User: The target is a metallophosphoesterase from Rhodobacterales.

Target sequence: MQKIVVFTDIHFVPEGETIIGLDPAARFAQGLAHAQKHHPDAARIVITGDLTHHGTDPEYRRLQAALADVQIPVSLMLGNHDRRGPFRSVFTDAPQTPEGFV

Starting nanobody, numbered sequentially along the chain: QVQLQESGGGLVQAGESLRLSCAASGGTSSINVMGWFRQAPGKEREFVASIYVGDGITYAMDFVKGRFTISRDNSKNTLYLQMNSLKPEDTAVYYCAAKVYTLRGGTLLIWNYWGQGTQVTVSS

Co-folded model of the target and the binder:
Amino acid sequence: MQKIVVFTDIHFVPEGETIIGLDPAARFAQGLAHAQKHHPDAARIVITGDLTHHGTDPEYRRLQAALADVQIPVSLMLGNHDRRGPFRSVFTDAPQTPEGFV
Amino acid sequence: QVQLQESGGGLVQAGESLRLSCAASGGTSSINVMGWFRQAPGKEREFVASIYVGDGITYAMDFVKGRFTISRDNSKNTLYLQMNSLKPEDTAVYYCAAKVYTLRGGTLLIWNYWGQGTQVTVSS
């Protein structure tokens, strides 16, 4: 049996900002801590877009920091608020092949 | 393809220091992140610290901040963990790990490669 944990539309914002009075990073951190504690056998954590609200480097850096201690494989998928350039500068430091076989 | 070999573990007294090394070989140009994990007897493996190969940004767990420093020598493809002010609760097998991102259908973040571990024992 394969277990998958899914998060969607986490909408990270720059530090100090909120969306409708809520800090998306704090809510995500609570959900992530719960998943790791209670579902350590999960085969994958899937996070679908929108990952960030503005698609900026600082937002992706906040997401990167939030994922630093995660051992479960994480799949990130961009939404329409996300921007590929800033995303790749944070999560892909080296050139990637078009096929993705690395 | 990537091979990781830890060294520098041993037996020390509380308050002393150790420096762990991890030599990386093979297809190392694909590595995006390197890190250290540890596993104490009877416990789950836990993250200690990581460093991003491209920009050198580091992350460390609060329980080691101020005592452990992660660093990397790009010219030698070697990862280090400087461990100061060691405590008995730091006793564990320490593992070097490397993360390679894949972009097929999205970005998959996984710790693809693991060393065999080096024992650190801190006596009181």

Advisor: All structures and binding effects described here come from a model's predictions, not from measurement.

User: What does L109Y do in the nanobody's CDR3?

Advisor: L109 has no assignable contacts, because the starting design cannot be placed reliably on the target. The substitution is predicted to boost binding greatly, and this mutant becomes the reference. Y109 lies against target S75, so its broad ring may help seat CDR3 along that strand.

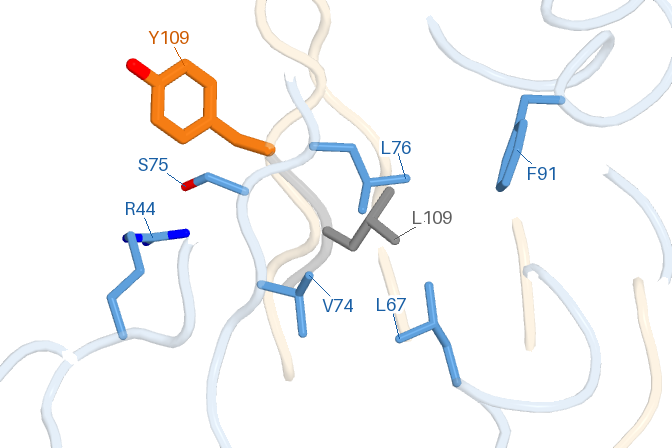
L109Y near target S75, with the old side chain gray, the new one orange and target residues blue. Here and below, any dashes link polar atoms that lie close in one sampled model; a bond that most other predictions lack is treated as absent in the text.

User: CDR3's W111 rests against target R44. What about W111D?

Advisor: Another large boost in binding is predicted, so the reference now carries L109Y/W111D. D111 forms a salt bridge with R44, and charge pairing probably suits that arginine better than an indole does. Binder Y59 also gains packing and a hydrogen bond with target Q64, while binder K99 bonds to the backbone of target L67.

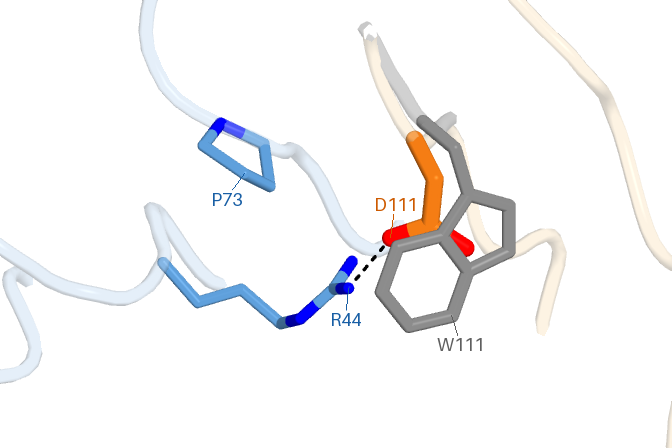
W111D with target R44 and P73.

User: And Y101F, where the CDR3 tyrosine leans on target F91?

Advisor: It is predicted to diminish binding sharply. The ring still meets F91, but binder K99 loses its bond to target L67. The hydroxyl may help organize the loop, though the contacts do not show how.

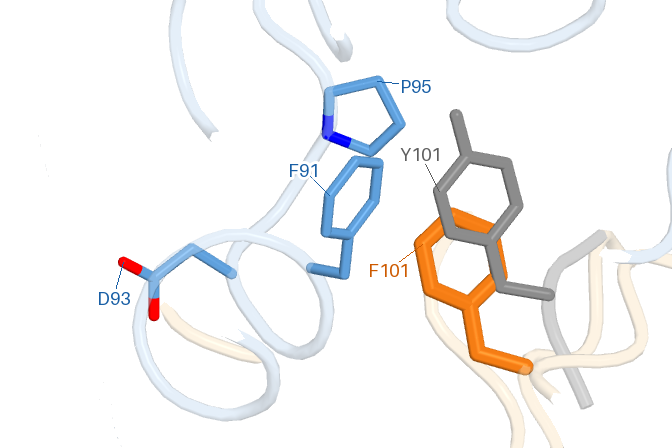
Y101F with target F91, D93 and P95.

User: In CDR2, Y52 packs against target Q64 and hydrogen-bonds to it. How does Y52D fare?

Advisor: Predicted binding is essentially unchanged, and Y52 stays. Aspartate gives up the packing but keeps a hydrogen bond to Q64, suggesting that the ring is dispensable here.

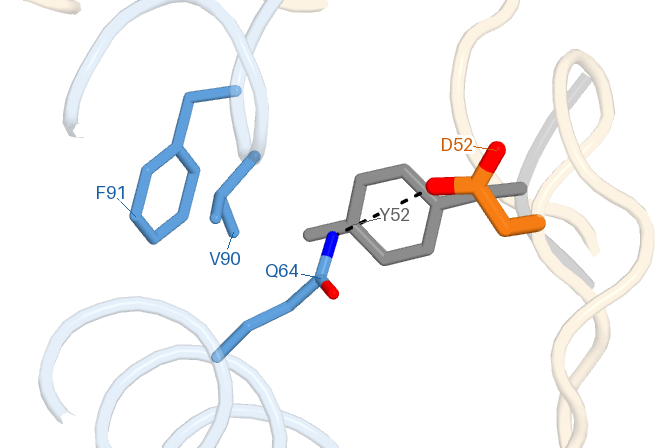
Y52D with target Q64, V90 and F91.

User: In the reference, Y109 only grazes target R44, V74 and S75. What happens with Y109R?

Advisor: This mutant is predicted to diminish binding greatly. The nanobody takes a different pose, in which R109 has no lasting target contact. Losing the ring and bringing a positive charge near R44 could both contribute.

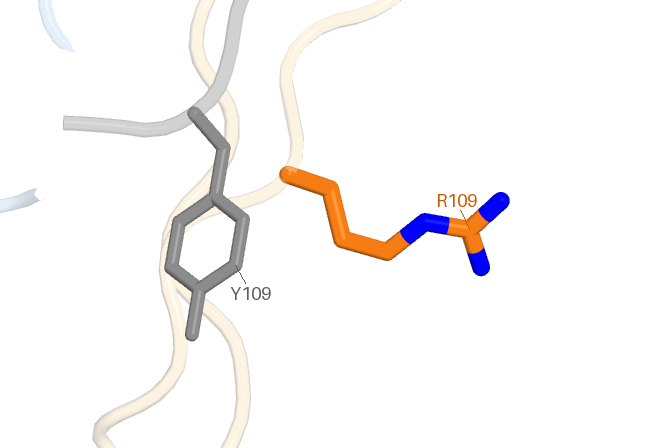
Y109R, with the old binder laid onto the new pose and no target residue close enough to draw.

User: What about S50R? That CDR2 serine just brushes target A68.

Advisor: Binding is predicted to diminish steeply. R50 packs against A68 and forms a salt bridge with target D69, but the pose shifts. Binder K99 and L103 gain contacts with target A68 and T92, respectively, while binder F47 loses A68 and binder Y59 loses target Q64. The long side chain probably disrupts more than its salt bridge repays.

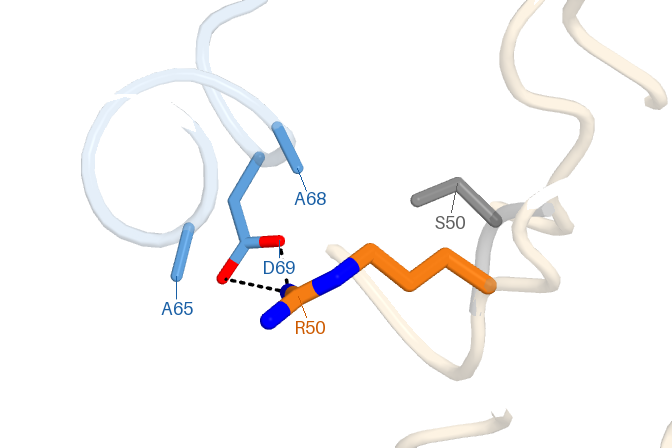
S50R with target A65, A68 and D69.

User: CDR2's I57 sits against target R61. What does I57T do?

Advisor: It makes little difference to predicted binding and is not kept. The smaller threonine only skims target R61 and Q64, so close packing here seems unnecessary.

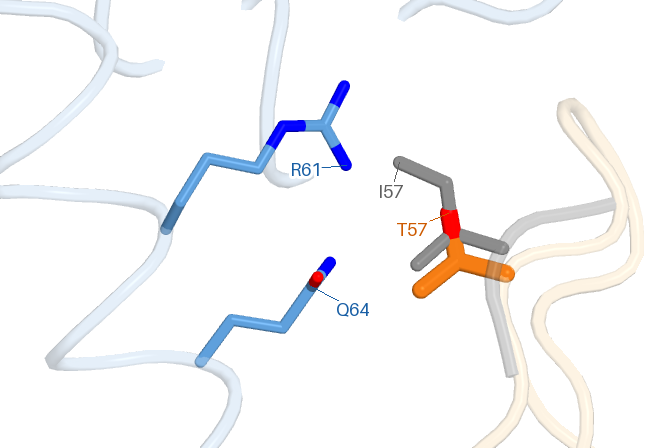
I57T with target R61 and Q64.

User: And I57P, at that same contact with R61?

Advisor: Proline is predicted to diminish binding heavily. It holds no stable target contact, and binder Y59 stops packing against target Q64, although binder L103 reaches target T92. Since threonine is tolerated, the likely cause is proline's constrained backbone, which lacks an amide hydrogen and may distort CDR2.

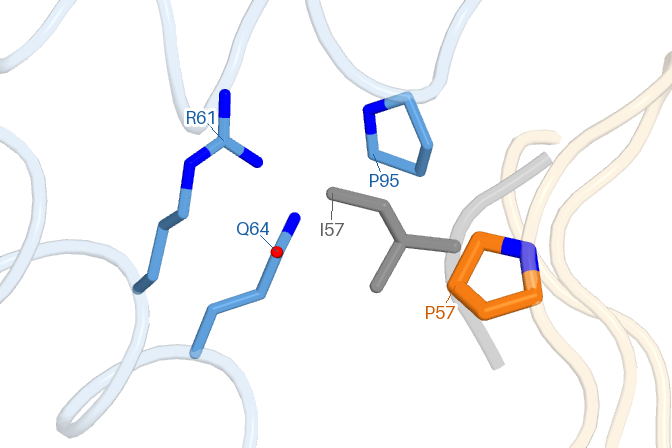
I57P with target R61, Q64 and P95.

User: CDR3's L108 makes a backbone hydrogen bond with target L76 and nestles against L76, F87 and F91. How does L108S fare?

Advisor: The substitution is predicted to diminish binding severely, and no reliable pose remains. Serine is probably too small and polar to fill this hydrophobic patch.

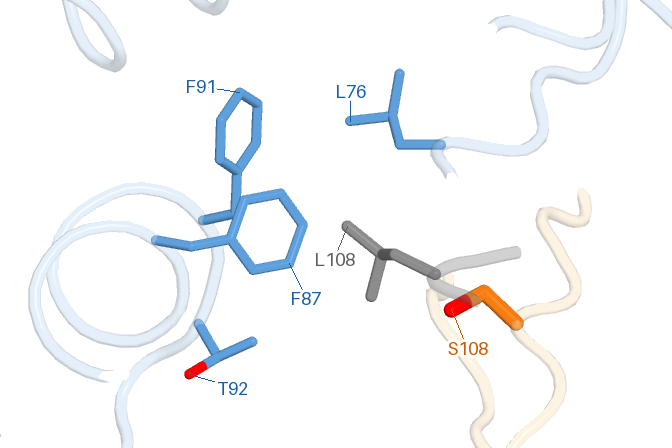
L108S laid onto the reference pose, with target L76, F87, F91 and T92.

User: What if L108R puts a longer side chain at that patch?

Advisor: This too is predicted to diminish binding greatly, again leaving the pose uncertain. Arginine would bring a charge among nonpolar groups. Together, the two mutants suggest that leucine serves as a hydrophobic anchor.

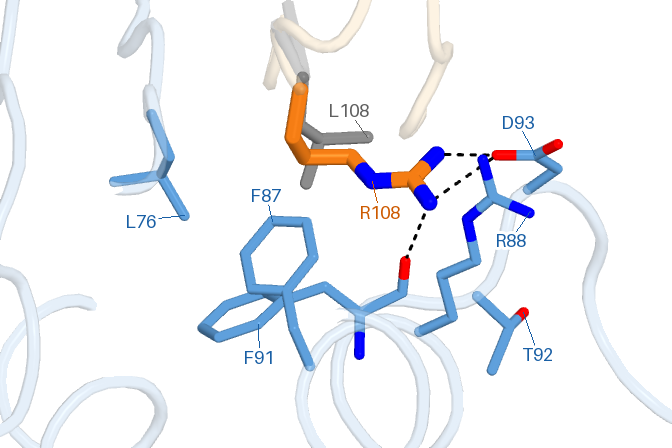
L108R with target L76, F87, R88 and F91.

User: N112 in CDR3 hydrogen-bonds to the backbone of target Q71. What does N112I do?

Advisor: It is predicted to boost binding, and the reference becomes L109Y/W111D/N112I. Isoleucine trades the hydrogen bond for packing against target V70, Q71 and I72, a largely nonpolar loop segment that likely favors an aliphatic partner. Binder K99 also exchanges a bond to the target backbone at V70 for one at A68.

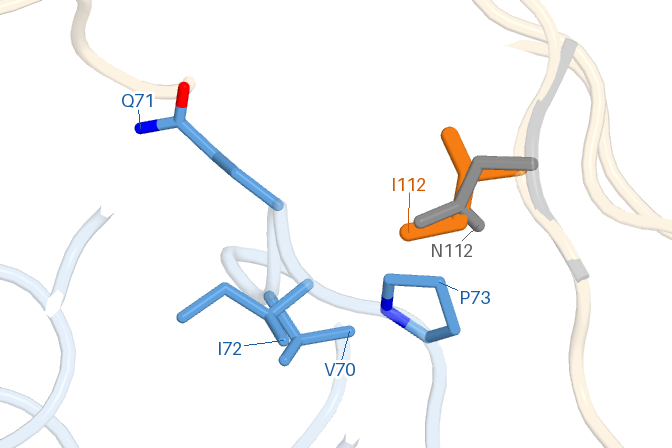
N112I with target V70, Q71, I72 and P73.

User: With I112 against those three residues, what about I112F?

Advisor: The larger residue is predicted to diminish binding substantially, so I112 stays. F112 additionally touches target P73 and F101, but the pose shifts. Binder V33 and F37 now meet target F101, and binder Y59 meets target E99. Meanwhile binder F37 leaves target D69, and binder R45 loses its hydrogen bonds to target Q71. The ring seems too bulky for the original fit.

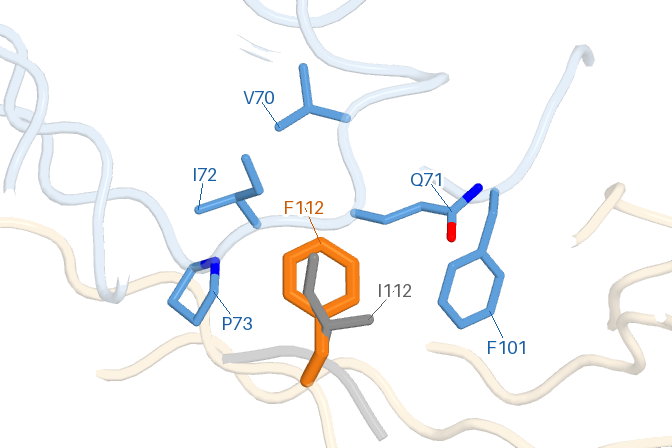
I112F with target V70, Q71, I72, P73 and F101.

User: CDR3's G106 forms a backbone hydrogen bond with target L78. How does G106D compare?

Advisor: Binding is predicted to hold about level, and glycine stays. D106 preserves the backbone bond and adds a salt bridge with target R84. The contacts do not explain why that brings no benefit.

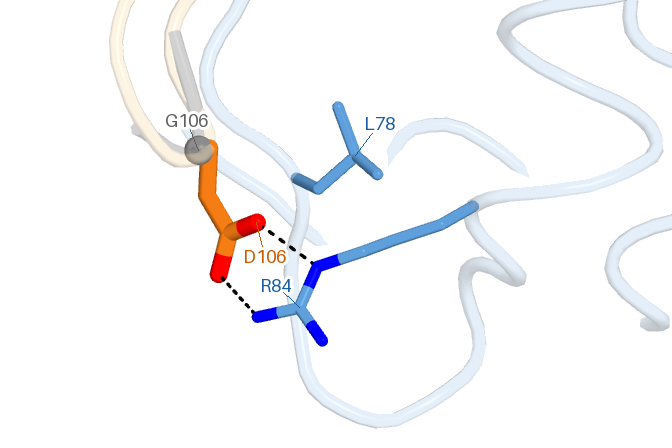
G106D with target L78 and R84.

User: In CDR2, G54 makes only slight contact with target D93. What does G54S do?

Advisor: The predicted effect is negligible, so the reference stands. Serine packs against D93 and hydrogen-bonds to it, but water may compete for such a bond.

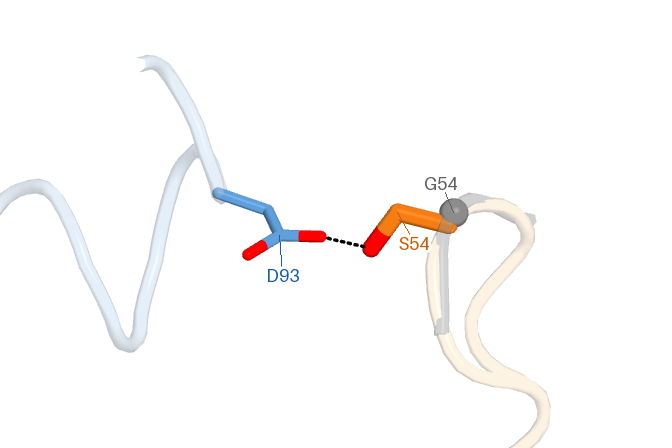
G54S with target D93.

User: What about Y109F, given Y109's light contact with target R44, V74 and S75?

Advisor: Predicted binding hardly moves, and tyrosine is retained. F109 brushes the same three residues. With both aromatics faring far better than leucine or arginine, the ring appears to matter and the hydroxyl does not, though such faint contacts leave the reason unclear.

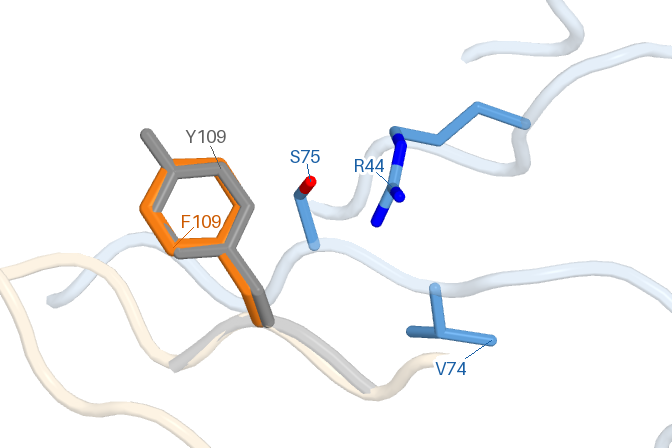
Y109F with target R44, V74 and S75.

User: CDR3's T107 lies against target M77. And T107I?

Advisor: It leaves predicted binding much as it is and is not adopted. Isoleucine also packs against M77, so either beta-branched side chain seems adequate.

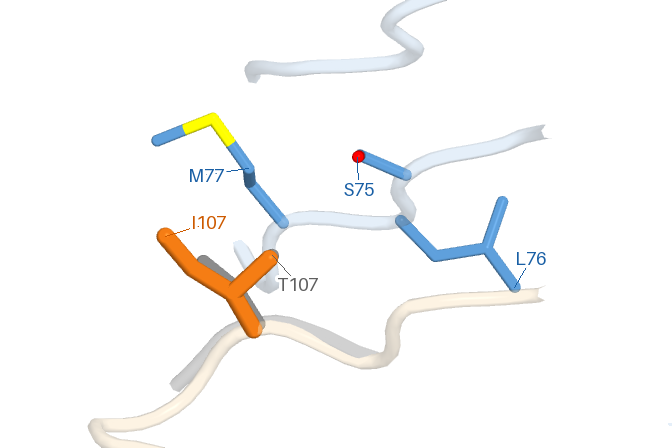
T107I with target S75, L76 and M77.

User: What does G54E do, where glycine scarcely meets target D93?

Advisor: No appreciable change in binding is predicted, so G54 remains. Glutamate rests on target A94, and binder I112 picks up target P73. Tolerance of both serine and glutamate suggests that this position contributes little.

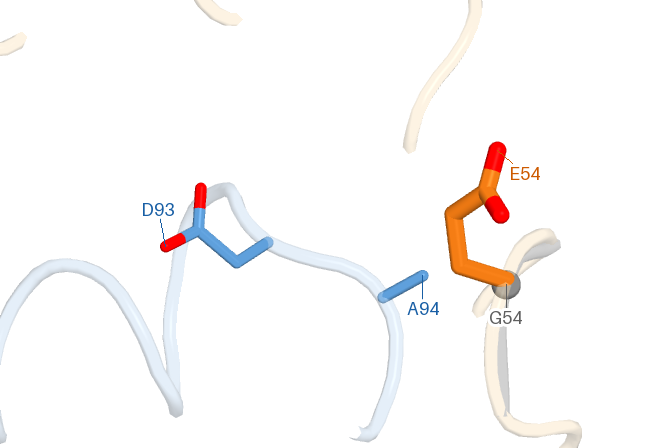
G54E with target D93 and A94.

User: Which design comes out best, and what does this target want from a binder?

Advisor: The best is L109Y/W111D/N112I, which has a confidently modelled interface and is predicted to bind far more strongly than the starting nanobody.

Its sequence: QVQLQESGGGLVQAGESLRLSCAASGGTSSINVMGWFRQAPGKEREFVASIYVGDGITYAMDFVKGRFTISRDNSKNTLYLQMNSLKPEDTAVYYCAAKVYTLRGGTLYIDIYWGQGTQVTVSS

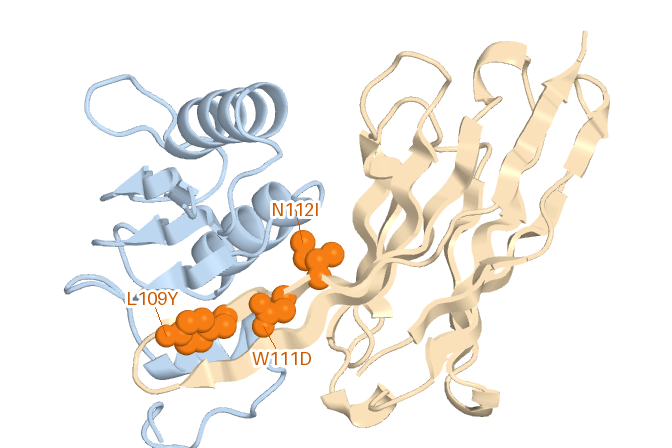
The final complex, with the target pale blue, the binder pale orange and side chains that differ from the start as orange spheres.

The predictions favor a CDR3 that runs along the target's strand, with binder G106, L108 and I110 making backbone hydrogen bonds to target L78, L76 and V74. On that loop, they favor leucine at 108 for the patch formed by target L76, F87 and F91, an aromatic ring at 109, aspartate at 111 opposite target R44, and isoleucine at 112 against target V70 to I72. Position 101 prefers tyrosine to phenylalanine beside target F91.

Around this core, binder Y52 and Y59 engage target Q64, binder K99 bonds to the target backbone at L67 and A68, and framework residues F37, R45, F47 and W114 cover target A68, D69 and Q71. Binder positions 52, 54, 106 and 107 tolerate the substitutions tried, as does 57 with threonine.

The predictions disfavor serine or arginine at binder position 108, arginine at 109, proline at 57, and bulky residues that shift the pose, namely arginine at 50 and phenylalanine at 112. Added contacts, even salt bridges, do not guarantee a predicted gain, particularly when they displace existing ones.